# Reading a Thioredoxin Interface: Lecture Notes on Binder Variants

The surface to be covered is a patch of thioredoxin, from Actinomycetota, built from short stretches of helix and the loops between them. The binder is a minibinder, a small helical protein of 79 residues. All the structures and binding outcomes below came from computation; none was measured in a laboratory.

Target sequence (thioredoxin): MTSAGGAGGTVVRCPHCGTNNRVRPNATGTPRCAKCHQPLPWVVSADQATFQAETTSSVPVIVDFWAPWCGPCRMISPVLEKLAERYAGRLKVVKVNVDENQQLAQRYQAMSIPLLVLIEDGKEVDRQVGAVPQARLVDWIEPRLRPATGADAAGHNHS

Starting binder sequence: NLLELRKEFLEYEEVFIEYKKRNPKKPSKEAIIFNTFKNVINGLLYDGDFGLSDEDFEAYRRRMEEEMAEMRAEMEARR

A model of the two together, with the target as the first chain:
């Protein structure tokens, strides 16, 4: 069985069953694994051409402005991956490399990186400057999330 | 490695200051990179290395050298 040859989108590995899923921008829904139907951790990269589509979502979006040479950015990245998994179906993470996307960084008035911008309904509603511990990111994000459903809150296990 | 990185940052800072004088309305990329390095260096001086590896320090040095070279070249081309 092959998963090769899909059009567009980002490949996301399901943490429950290991199936690779192609995830495309979706303004109204959230991705679920095609095999096991669990919500998927939603982490994608965007550039100037794809940013609007990727940040248009029915769930809150954290935009992570980063660069490969930025050590603190690399310390935050695994935390964002864990949050995307923890809040699968309730949160989207969009990563923007500032070396390649100067106009986006200017649009959001980034003064330094890492910069995390929280977007709801296509608009910035808050931001976090610099690297902060996971507990602080949780405190920042959880009040913004819709209440968990049973599947969203508990449903990362397969048996 | 911190003292060497700090010495290189001071040189980078001098180049950046001159670059900004000649390009007061230039886009924020150079400022983002400069401020990020400034924040990292200051954090290392006061709060330690944030768990940074030798490879991370070398990446910072390489990026600073690249930025200095690019800014110097741009300033020379405008003379």
């Amino acid at each position: 069985m092959t998963s090769a040859g899909g059009a567009g989108g980002t490949v996301v590995r399901c943490p429950h069953c290991g199936t690779n899923n192609r995830v495309r921008p979706n303004a109204t829904g959230t991705p679920r694994c095609a095999k096991c139907h669990q919500p998927l951790p939603w982490v994608v990269s965007a550039d100037q051409a794809t940013f609007q589509a990727e940040t248009t979502s029915s769930v809150p979006v954290i935009v992570d402005f980063w660069a490969p040479w930025c050590g603190p950015c690399r310390m935050i990245s695994p935390v964002l991956e864990k949050l995307a998994e923890r809040y699968a179906g309730r949160l989207k993470v969009v990563k923007v490399n500032v070396d390649e996307n100067q106009q986006l960084a200017q649009r959001y008035q980034a003064m330094s990186i890492p910069l995390l911008v929280l977007i709801e309904d296509g608009k910035e509603v808050d931001r976090q400057v610099g690297a902060v511990p996971q507990a602080r990111l949780v405190d920042w994000i959880e009040p913004r999330l819709r209440p968990a459903t049973g599947a969203d809150a508990a449903g990362h296990n397969h048996s | 490695n911190l003292l060497e990185l700090r010495k290189e940052f001071l040189e980078y800072e001098e180049v950046f200051i001159e670059y900004k004088k000649r390009n007061p309305k230039k886009p924020s990329k150079e400022a983002i990179i400069f401020n990020t390095f400034k924040n990292v260096i200051n954090g290392l001086l006061y709060d330690g290395d944030f768990g940074l590896s030798d490879e991370d320090f070398e990446a910072y040095r390489r990026r600073m050298e690249e930025e200095m070279a690019e800014m110097r070249a741009e300033m020379e081309a405008r003379r």

The patch mixes several characters. On the target, Trp69 offers a broad aromatic face beside Cys70, Gly71 and Pro72, part of the active-site motif for which thioredoxins are known. Arg74 brings positive charge and Asp99 negative charge. Met75, Val98, Ala110, Met111, Ile113, Ala131, Val132 and Pro133 are largely nonpolar, while Gln102, Gln106, Gln109 and Ser112 are polar.

In the starting model, the binder's helix 2 lay across much of this surface. Its Ile33, Thr36 and Phe37 met the target's Trp69, Ile32 met Ala110 and Ser112, and Val40 met Pro72. The side chains of Asn35 and Thr36 hydrogen-bonded to the target's backbone at Met111 and Ile113, and Asn39 hydrogen-bonded to Ser112. From helix 3, the binder's Asp56 formed a salt bridge with the target's Arg74, and Arg63 formed one with Asp99. This design was the first baseline.

1. The first variant carried I33M + Y60E, one replacement in the binder's helix 2 and one in helix 3. It outperformed the baseline in silico and became the new baseline. Met33 kept Ile33's contact with the target's Trp69. Tyr60 had touched Trp69 and Cys70 and hydrogen-bonded to the backbone of Gly71; Glu60 instead formed a salt bridge with Arg74 and lay against Met75. The pose shifted, and the binder's Asp56 gave up its own salt bridge with Arg74. Opposite charges at position 60 and Arg74 probably suited each other, but the two replacements were not separated, so neither can claim the gain.

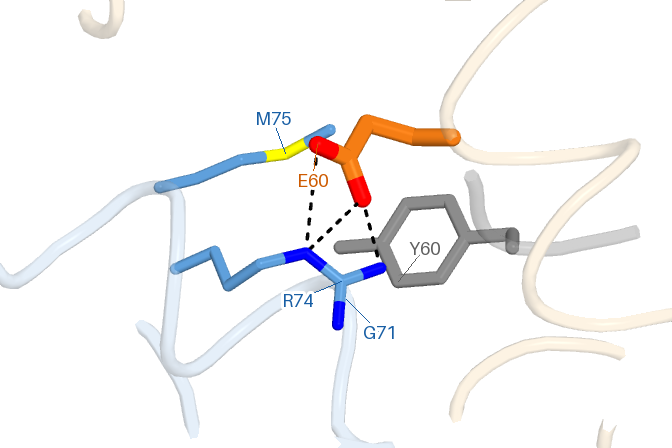
Close-up of Y60E, the old binder laid onto the new pose: old side chain gray, new one orange, and the target's Gly71, Arg74 and Met75 blue. Here and below, any dashes link polar atoms that lie close in one sampled model; some don't hold up in repeat predictions, and the text doesn't count them.

2. Next came M33V, at the helix 2 position facing the target's Trp69. The predicted effect was strongly negative, and the baseline stood. Met33 had rested against Trp69, but the model of the variant was too uncertain to show where Val33 would go. Valine is smaller than methionine, so it may have covered the broad tryptophan less well. That is an inference from size alone.

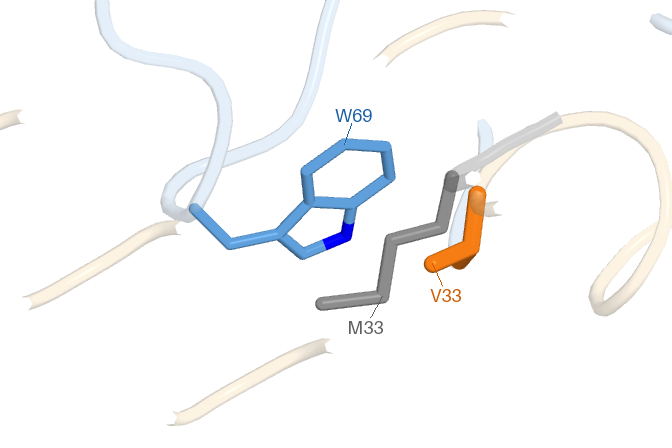
Close-up of M33V, with the target's Trp69.

3. This variant combined F50L + E67Y, the first in a binder loop and the second in helix 3. It underperformed the baseline in silico by a wide margin and was not kept. Phe50 had sat among the target's Met75, Ile76, Ala131 and Val132, and Glu67 had lain against Trp69. Neither new side chain could be placed reliably. Leucine lacks phenylalanine's aromatic ring, and tyrosine lacks glutamate's charge, but the pair does not reveal which change did the harm.

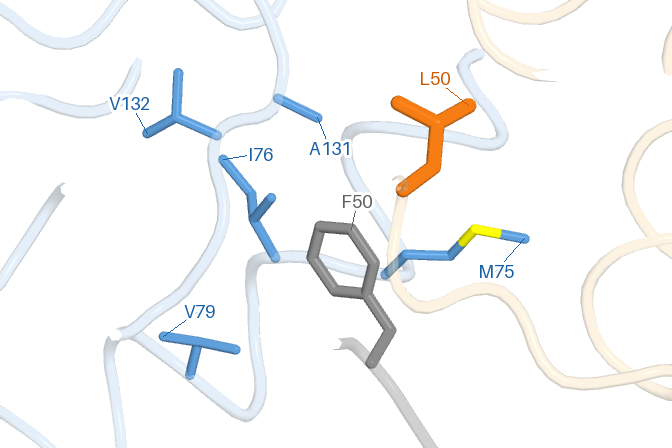
Close-up of F50L, the variant laid onto the earlier design's pose, with the target's Met75, Ile76, Val79, Ala131 and Val132.

4. Y46G replaced a tyrosine in helix 2 with glycine. The predicted effect was negative, and the baseline was retained. Tyr46 had packed against the target's Met75; Gly46, with no side chain beyond hydrogen, held no lasting contact. The pose also moved: the binder's Glu60 gained a hydrogen bond to the backbone of Gly71 and Arg63 reached Trp69, while Pro27 lost Gln106, Lys29 lost Asp99 and Phe50 lost Met75. Loss of the large side chain likely weakened the nonpolar cover over Met75.

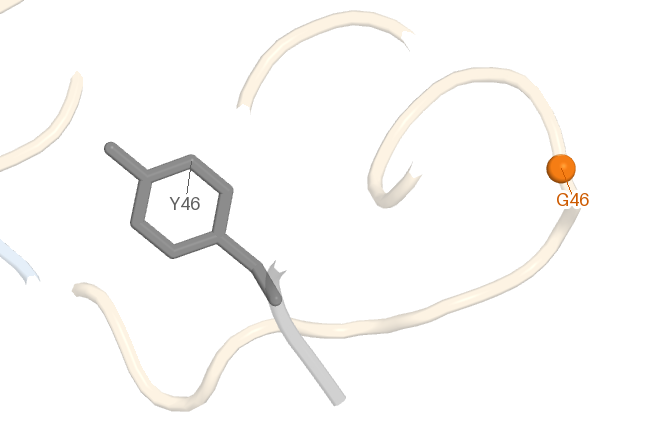
Close-up of Y46G, the old binder laid onto the new pose; no target residue is close enough to be drawn.

5. P27F placed phenylalanine in the binder loop just before helix 2. It outperformed the baseline in silico and replaced it. Pro27 had touched only the target's Gln106, whereas Phe27 reached Ala105, Gln106, Gln109 and Met111. The one contact lost elsewhere was between the binder's Ile32 and Ser112. The larger aromatic side chain probably helped by covering more of this mixed, partly nonpolar surface.

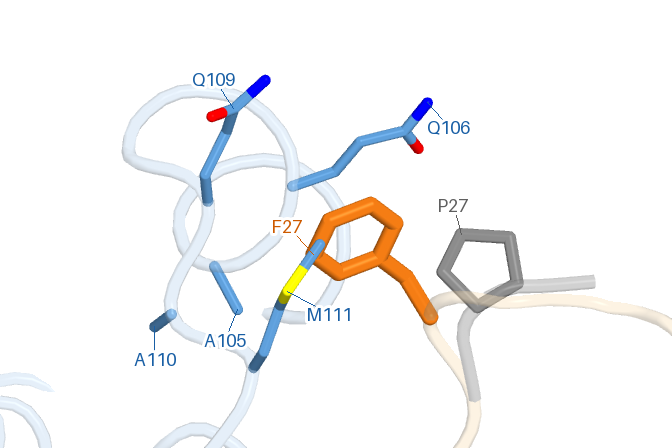
Close-up of P27F, with the target's Ala105, Gln106, Gln109, Ala110 and Met111.

6. D56Q exchanged a charged side chain in helix 3 for a neutral, polar one. The predicted effect was close to nil, and the baseline did not change. Asp56 had paired with the target's Arg74 in the starting design, but in this baseline it held no steady contact, and neither did Gln56. With Glu60 already paired with Arg74, the charge at position 56 was probably dispensable.

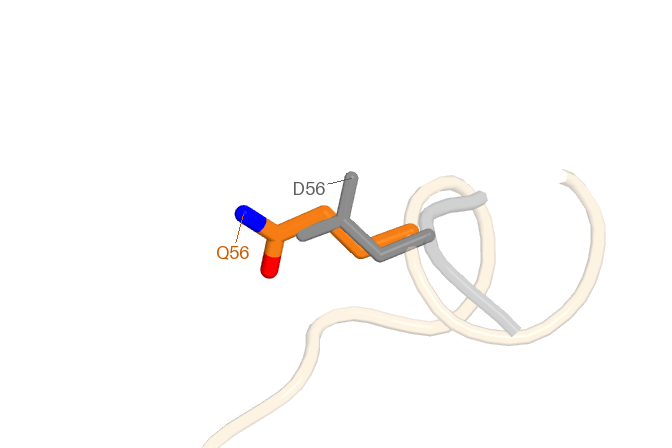
Close-up of D56Q; no target residue is close enough to be drawn.

7. E67Y now appeared alone, in helix 3. It underperformed the baseline in silico by a wide margin, so the baseline held. Glu67 had lain against the target's Trp69, and Tyr67 found no steady partner there. The binder's Phe37 also lost Trp69, Phe50 lost Pro133, and Glu60 lost its salt bridge with Arg74. The bulkier, uncharged tyrosine appears to have fitted poorly at this position. The result shows that E67Y alone was enough for a large predicted loss, though it leaves the share of F50L in the earlier pair unknown.

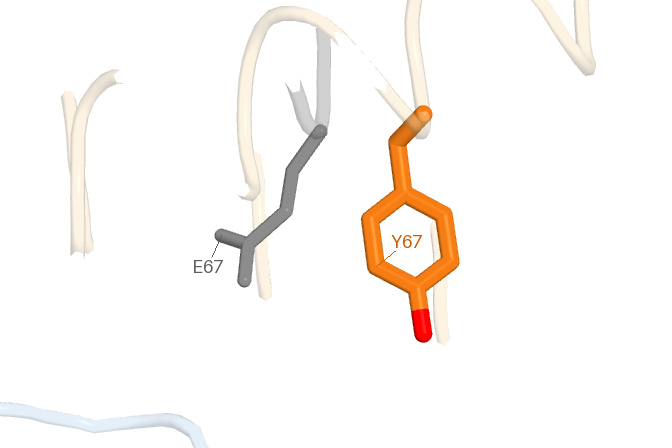
Close-up of E67Y, the old binder laid onto the new pose; no target residue is close enough to be drawn.

8. D49A trimmed a loop aspartate to alanine. In silico it performed about as well as the baseline, which was left in place. Asp49 had rested against the target's Pro133, and Ala49 made only slight contact with it. Proline offers no charge to pair with an aspartate, which may be why losing the acid cost so little.

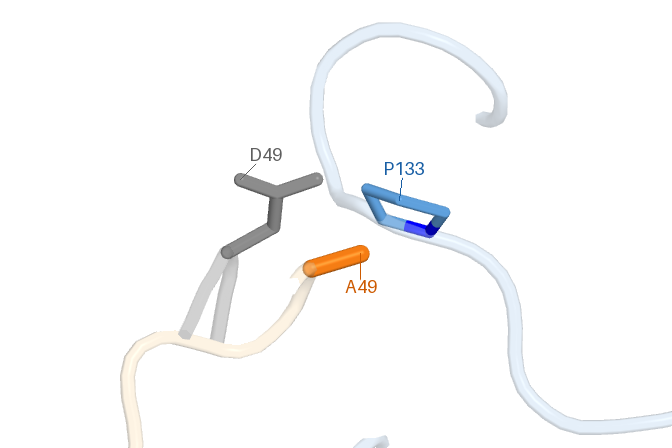
Close-up of D49A, with the target's Pro133.

9. F37I changed an aromatic residue in helix 2 to an aliphatic one. The predicted effect was strongly negative, and the baseline survived. Phe37 had packed against the target's Trp69; Ile37 made no steady contact with the target. Both side chains are nonpolar, so greasiness alone was evidently not enough. The size and flat aromatic ring of phenylalanine probably suited the tryptophan better.

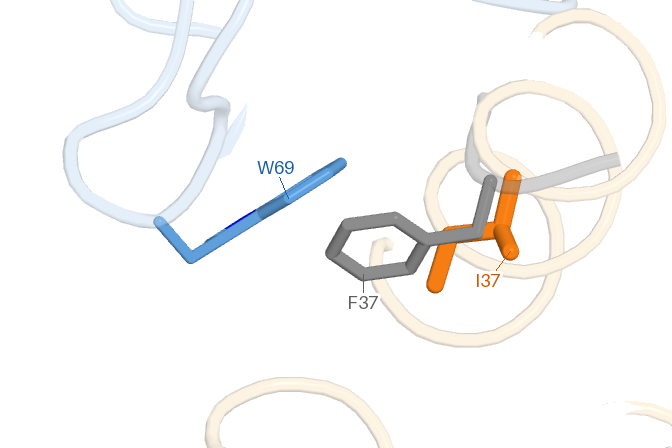
Close-up of F37I, with the target's Trp69.

10. E67A cut the helix 3 glutamate back to a small, uncharged side chain. It fell far below the baseline in silico and was set aside. Ala67 lost the contact with the target's Trp69, and the binder's Glu60 again lost its salt bridge with Arg74. There were gains: Glu60 hydrogen-bonded to the backbone of Gly71, while Arg63 packed against Trp69 and hydrogen-bonded to its backbone. They did not rescue the prediction. Alanine was probably too short to reach Trp69, just as tyrosine was a poor substitute for other reasons.

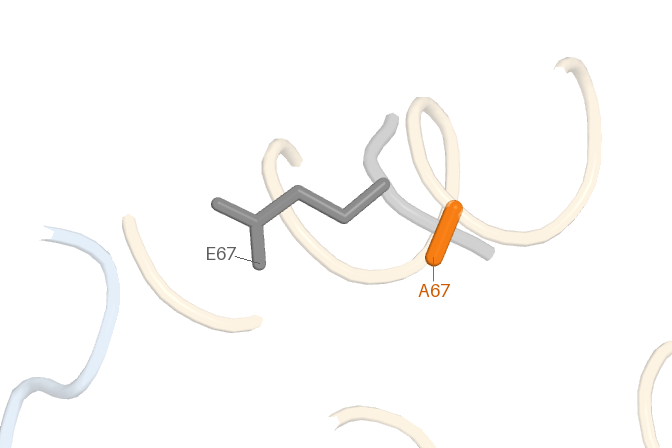
Close-up of E67A, the old binder laid onto the new pose; no target residue is close enough to be drawn.

11. This variant paired I32V in helix 2 with R63G in helix 3. It underperformed the baseline in silico by a wide margin, and the baseline stayed. Val32 kept the target's Trp69 and Ile113, lost Val98 and gained Met111. Arg63 had stood near the target's Arg74, a like charge, yet its removal brought no net benefit. Elsewhere, the binder's Phe27 lost Gln109, Lys29 lost Asp99 and Phe37 lost Trp69. Those losses may explain the drop, but the two replacements cannot be told apart.

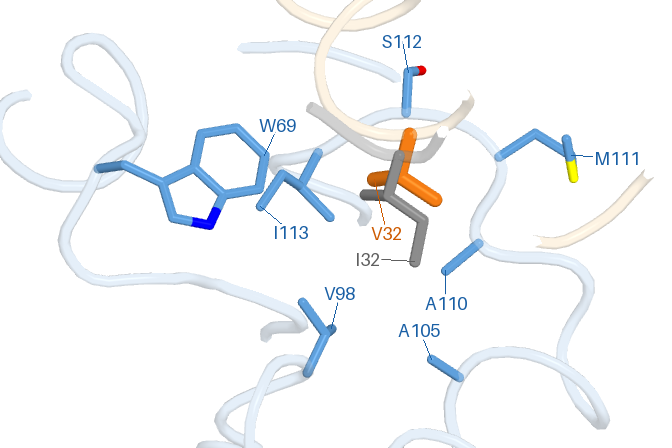
Close-up of I32V, with the target's Trp69, Val98, Ala105, Ala110, Met111, Ser112 and Ile113.

12. K26P put proline in the loop directly before Phe27. The predicted effect was positive, and the variant became the baseline. Lys26 had made only marginal contact with the target's Met111, and Pro26 made no steady contact at all. The one gain was next door, where the binder's Phe27 now also touched Ala110. That is a modest change, and the contacts do not fully account for the improvement.

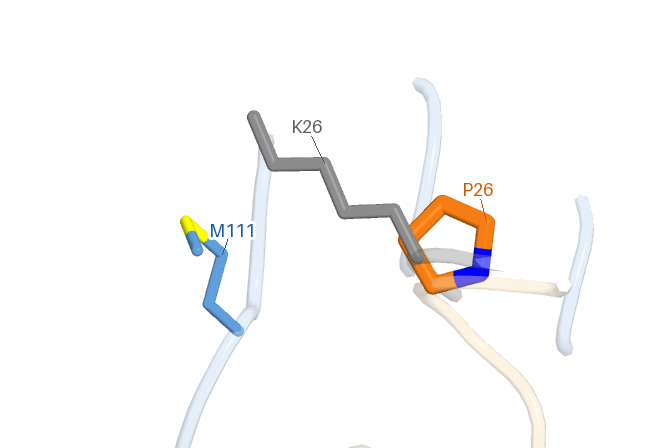
Close-up of K26P, with the target's Met111.

13. K29I + I32V altered two helix 2 positions together. The predicted effect was negative, and the baseline was kept. Lys29 had lain against the target's Asp99; Ile29 turned to Val98 and Gln102. Val32 gave up Trp69 and Val98, held Ile113, and picked up Met111 and Ser112. The binder's Phe27 also lost Gln109 and Ala110. Giving up a positive charge beside Asp99 may have hurt, as may the smaller side chain at 32, but the pair leaves both possibilities open.

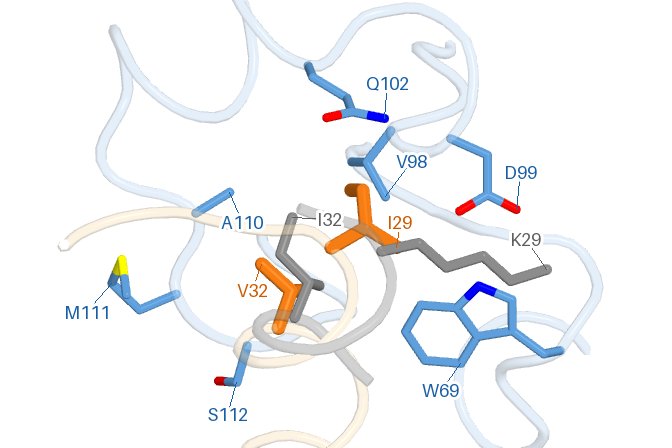
Close-up of I32V and K29I, with the target's Trp69, Val98, Asp99, Gln102, Ala110, Met111 and Ser112.

14. E60Q kept nearly the same size in helix 3 but removed the charge. It underperformed the baseline in silico by a wide margin and was dropped. Glu60 had formed a salt bridge with the target's Arg74 and touched Met75; Gln60 instead hydrogen-bonded to the backbone of Gly71. The binder's Asp56 took up a salt bridge with Arg74, yet the prediction still fell. Meanwhile Lys29 lost Asp99, and Ile32 lost Trp69 and Val98. A negative charge at position 60 itself seems to have mattered, perhaps along with those losses in helix 2.

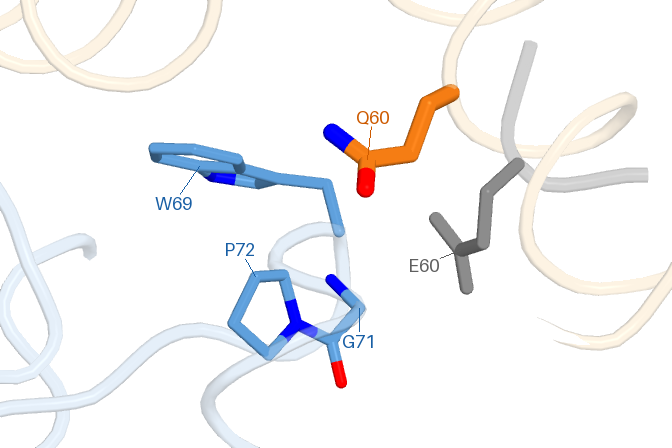
Close-up of E60Q, the old binder laid onto the new pose, with the target's Trp69, Gly71 and Pro72.

15. L10D changed a nonpolar residue in helix 1 to a charged one. The predicted effect was neutral, and the baseline remained. Neither Leu10 nor Asp10 held a steady contact with the target, which fits the result. The binder's Tyr46 gained contacts with Pro72 and Met75, but no predicted advantage followed.

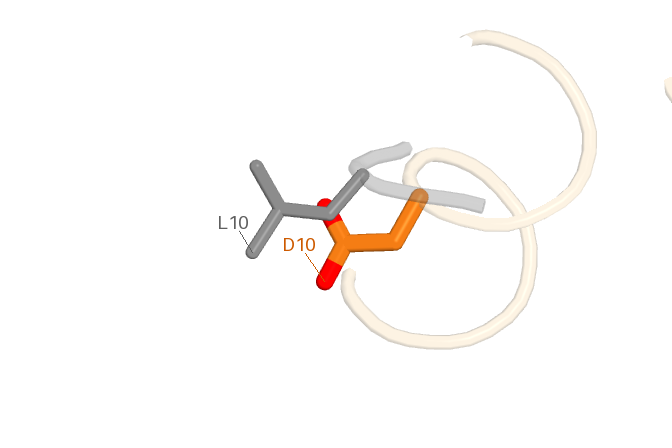
Close-up of L10D; no target residue is close enough to be drawn.

16. V40T + E70R joined a helix 2 replacement to one in helix 3. The variant fell far short of the baseline in silico and was not adopted. Thr40 still packed against the target's Pro72, as Val40 had, and position 70 held no steady contact before or after. Threonine is more polar than valine, and E70R reverses a charge, but the contacts explain neither the size of the loss nor which replacement caused it.

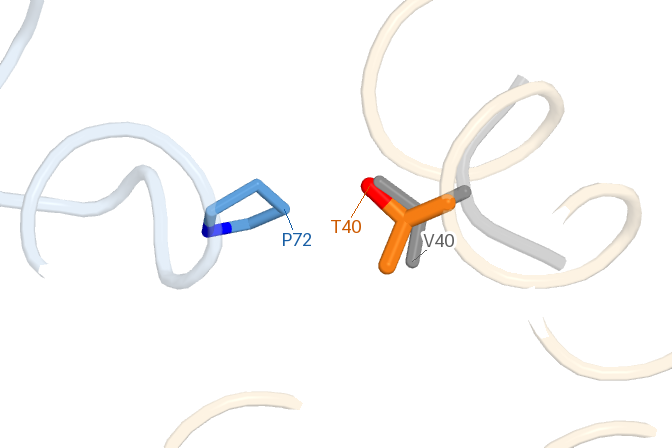
Close-up of V40T, with the target's Pro72.

17. V40I + E67D slightly enlarged one side chain in helix 2 and shortened another in helix 3. The predicted effect was strongly negative, and the baseline persisted. Ile40 kept the contact with the target's Pro72, but Asp67 lost Trp69. The binder's Glu60 lost its salt bridge with Arg74 and Lys29 lost Asp99, despite a new hydrogen bond from Glu60 to the backbone of Gly71 and new packing of Arg63 on Trp69. Aspartate keeps the charge but is shorter, so reach may matter at position 67. V40I was not tested apart from it.

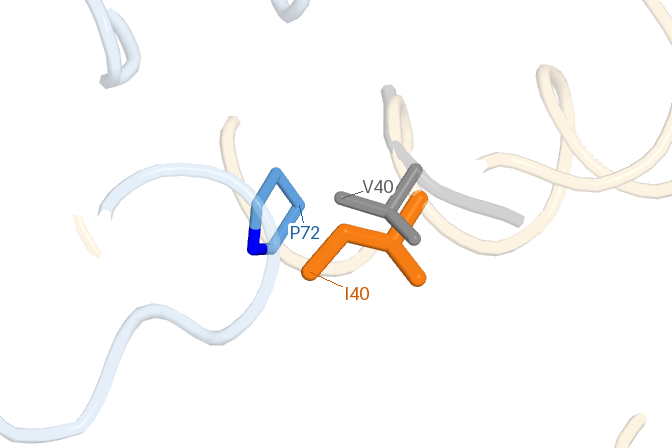
Close-up of V40I, with the target's Pro72.

18. E60M put a nonpolar side chain at the helix 3 position facing the target's Arg74. It underperformed the baseline in silico, and the baseline was unchanged. Met60 packed against Gly71 and lost both the salt bridge with Arg74 and the contact with Met75. As with E60Q, the binder's Lys29 lost Asp99 and Ile32 lost Trp69 and Val98. New backbone hydrogen bonds from Lys29 to Gln102 and from Leu45 to the backbone of Ala131, plus packing of Tyr46 on Ala131, did not make up the difference. Methionine cannot supply the charge that pairs with Arg74, which probably counted against it.

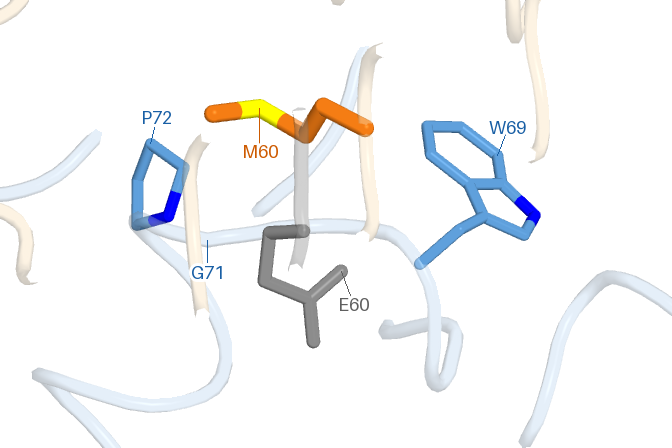
Close-up of E60M, the old binder laid onto the new pose, with the target's Trp69, Gly71 and Pro72.

The best design overall was therefore the baseline set by K26P, which carried I33M + Y60E + P27F + K26P relative to the start. It was predicted to outperform the starting design by a wide margin, and its modelled interface was confident.

Final binder sequence: NLLELRKEFLEYEEVFIEYKKRNPKPFSKEAIMFNTFKNVINGLLYDGDFGLSDEDFEAERRRMEEEMAEMRAEMEARR

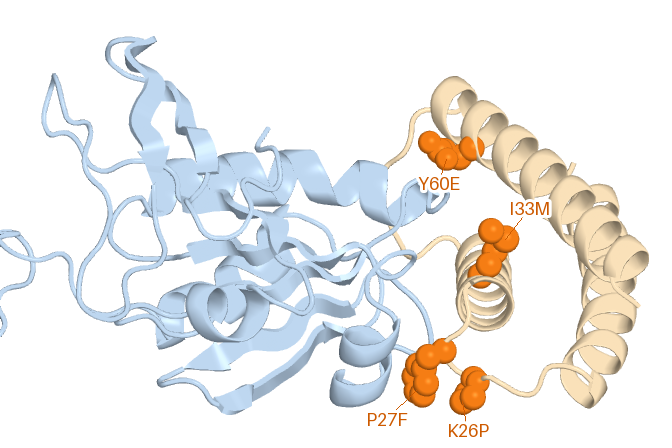
The whole final complex, target pale blue and binder pale orange, with the side chains that differ from the start shown as orange spheres.

What does this target want from a binder? The predictions favor close cover of the target's Trp69 from two helices. At position 37 they favor phenylalanine over isoleucine, and at position 33 methionine over valine. Position 67 favors glutamate: tyrosine and alanine each brought a large predicted loss alone, and aspartate did so alongside V40I. All three lost the Trp69 contact, so neither bulk nor charge by itself appears to be enough.

Near the target's Arg74, the predictions favor glutamate at position 60. Neutral glutamine and nonpolar methionine both did worse, although the original tyrosine was replaced only together with Ile33. Around Ala105 to Met111, a large aromatic side chain at position 27 is favored over proline, with proline preferred to lysine at position 26 for reasons the contacts leave partly open. Tyrosine is favored over glycine at position 46, even though its contacts varied between models.

Other lessons are less certain. Ile32, Lys29, Val40 and Phe50 all touch the target in the final model, and every variant that changed them did worse, but always with a second replacement present. Keeping them is the cautious choice, not a proven need. The hydrogen bonds of Asn35, Thr36 and Asn39 were never tested by replacement. Positions 10, 49 and 56 tolerated the single changes tried, so they offer more freedom.

The predictions advise against shrinking the side chains that cover Trp69, removing the negative charge at position 60, and counting new contacts as gains without asking what was lost to make them.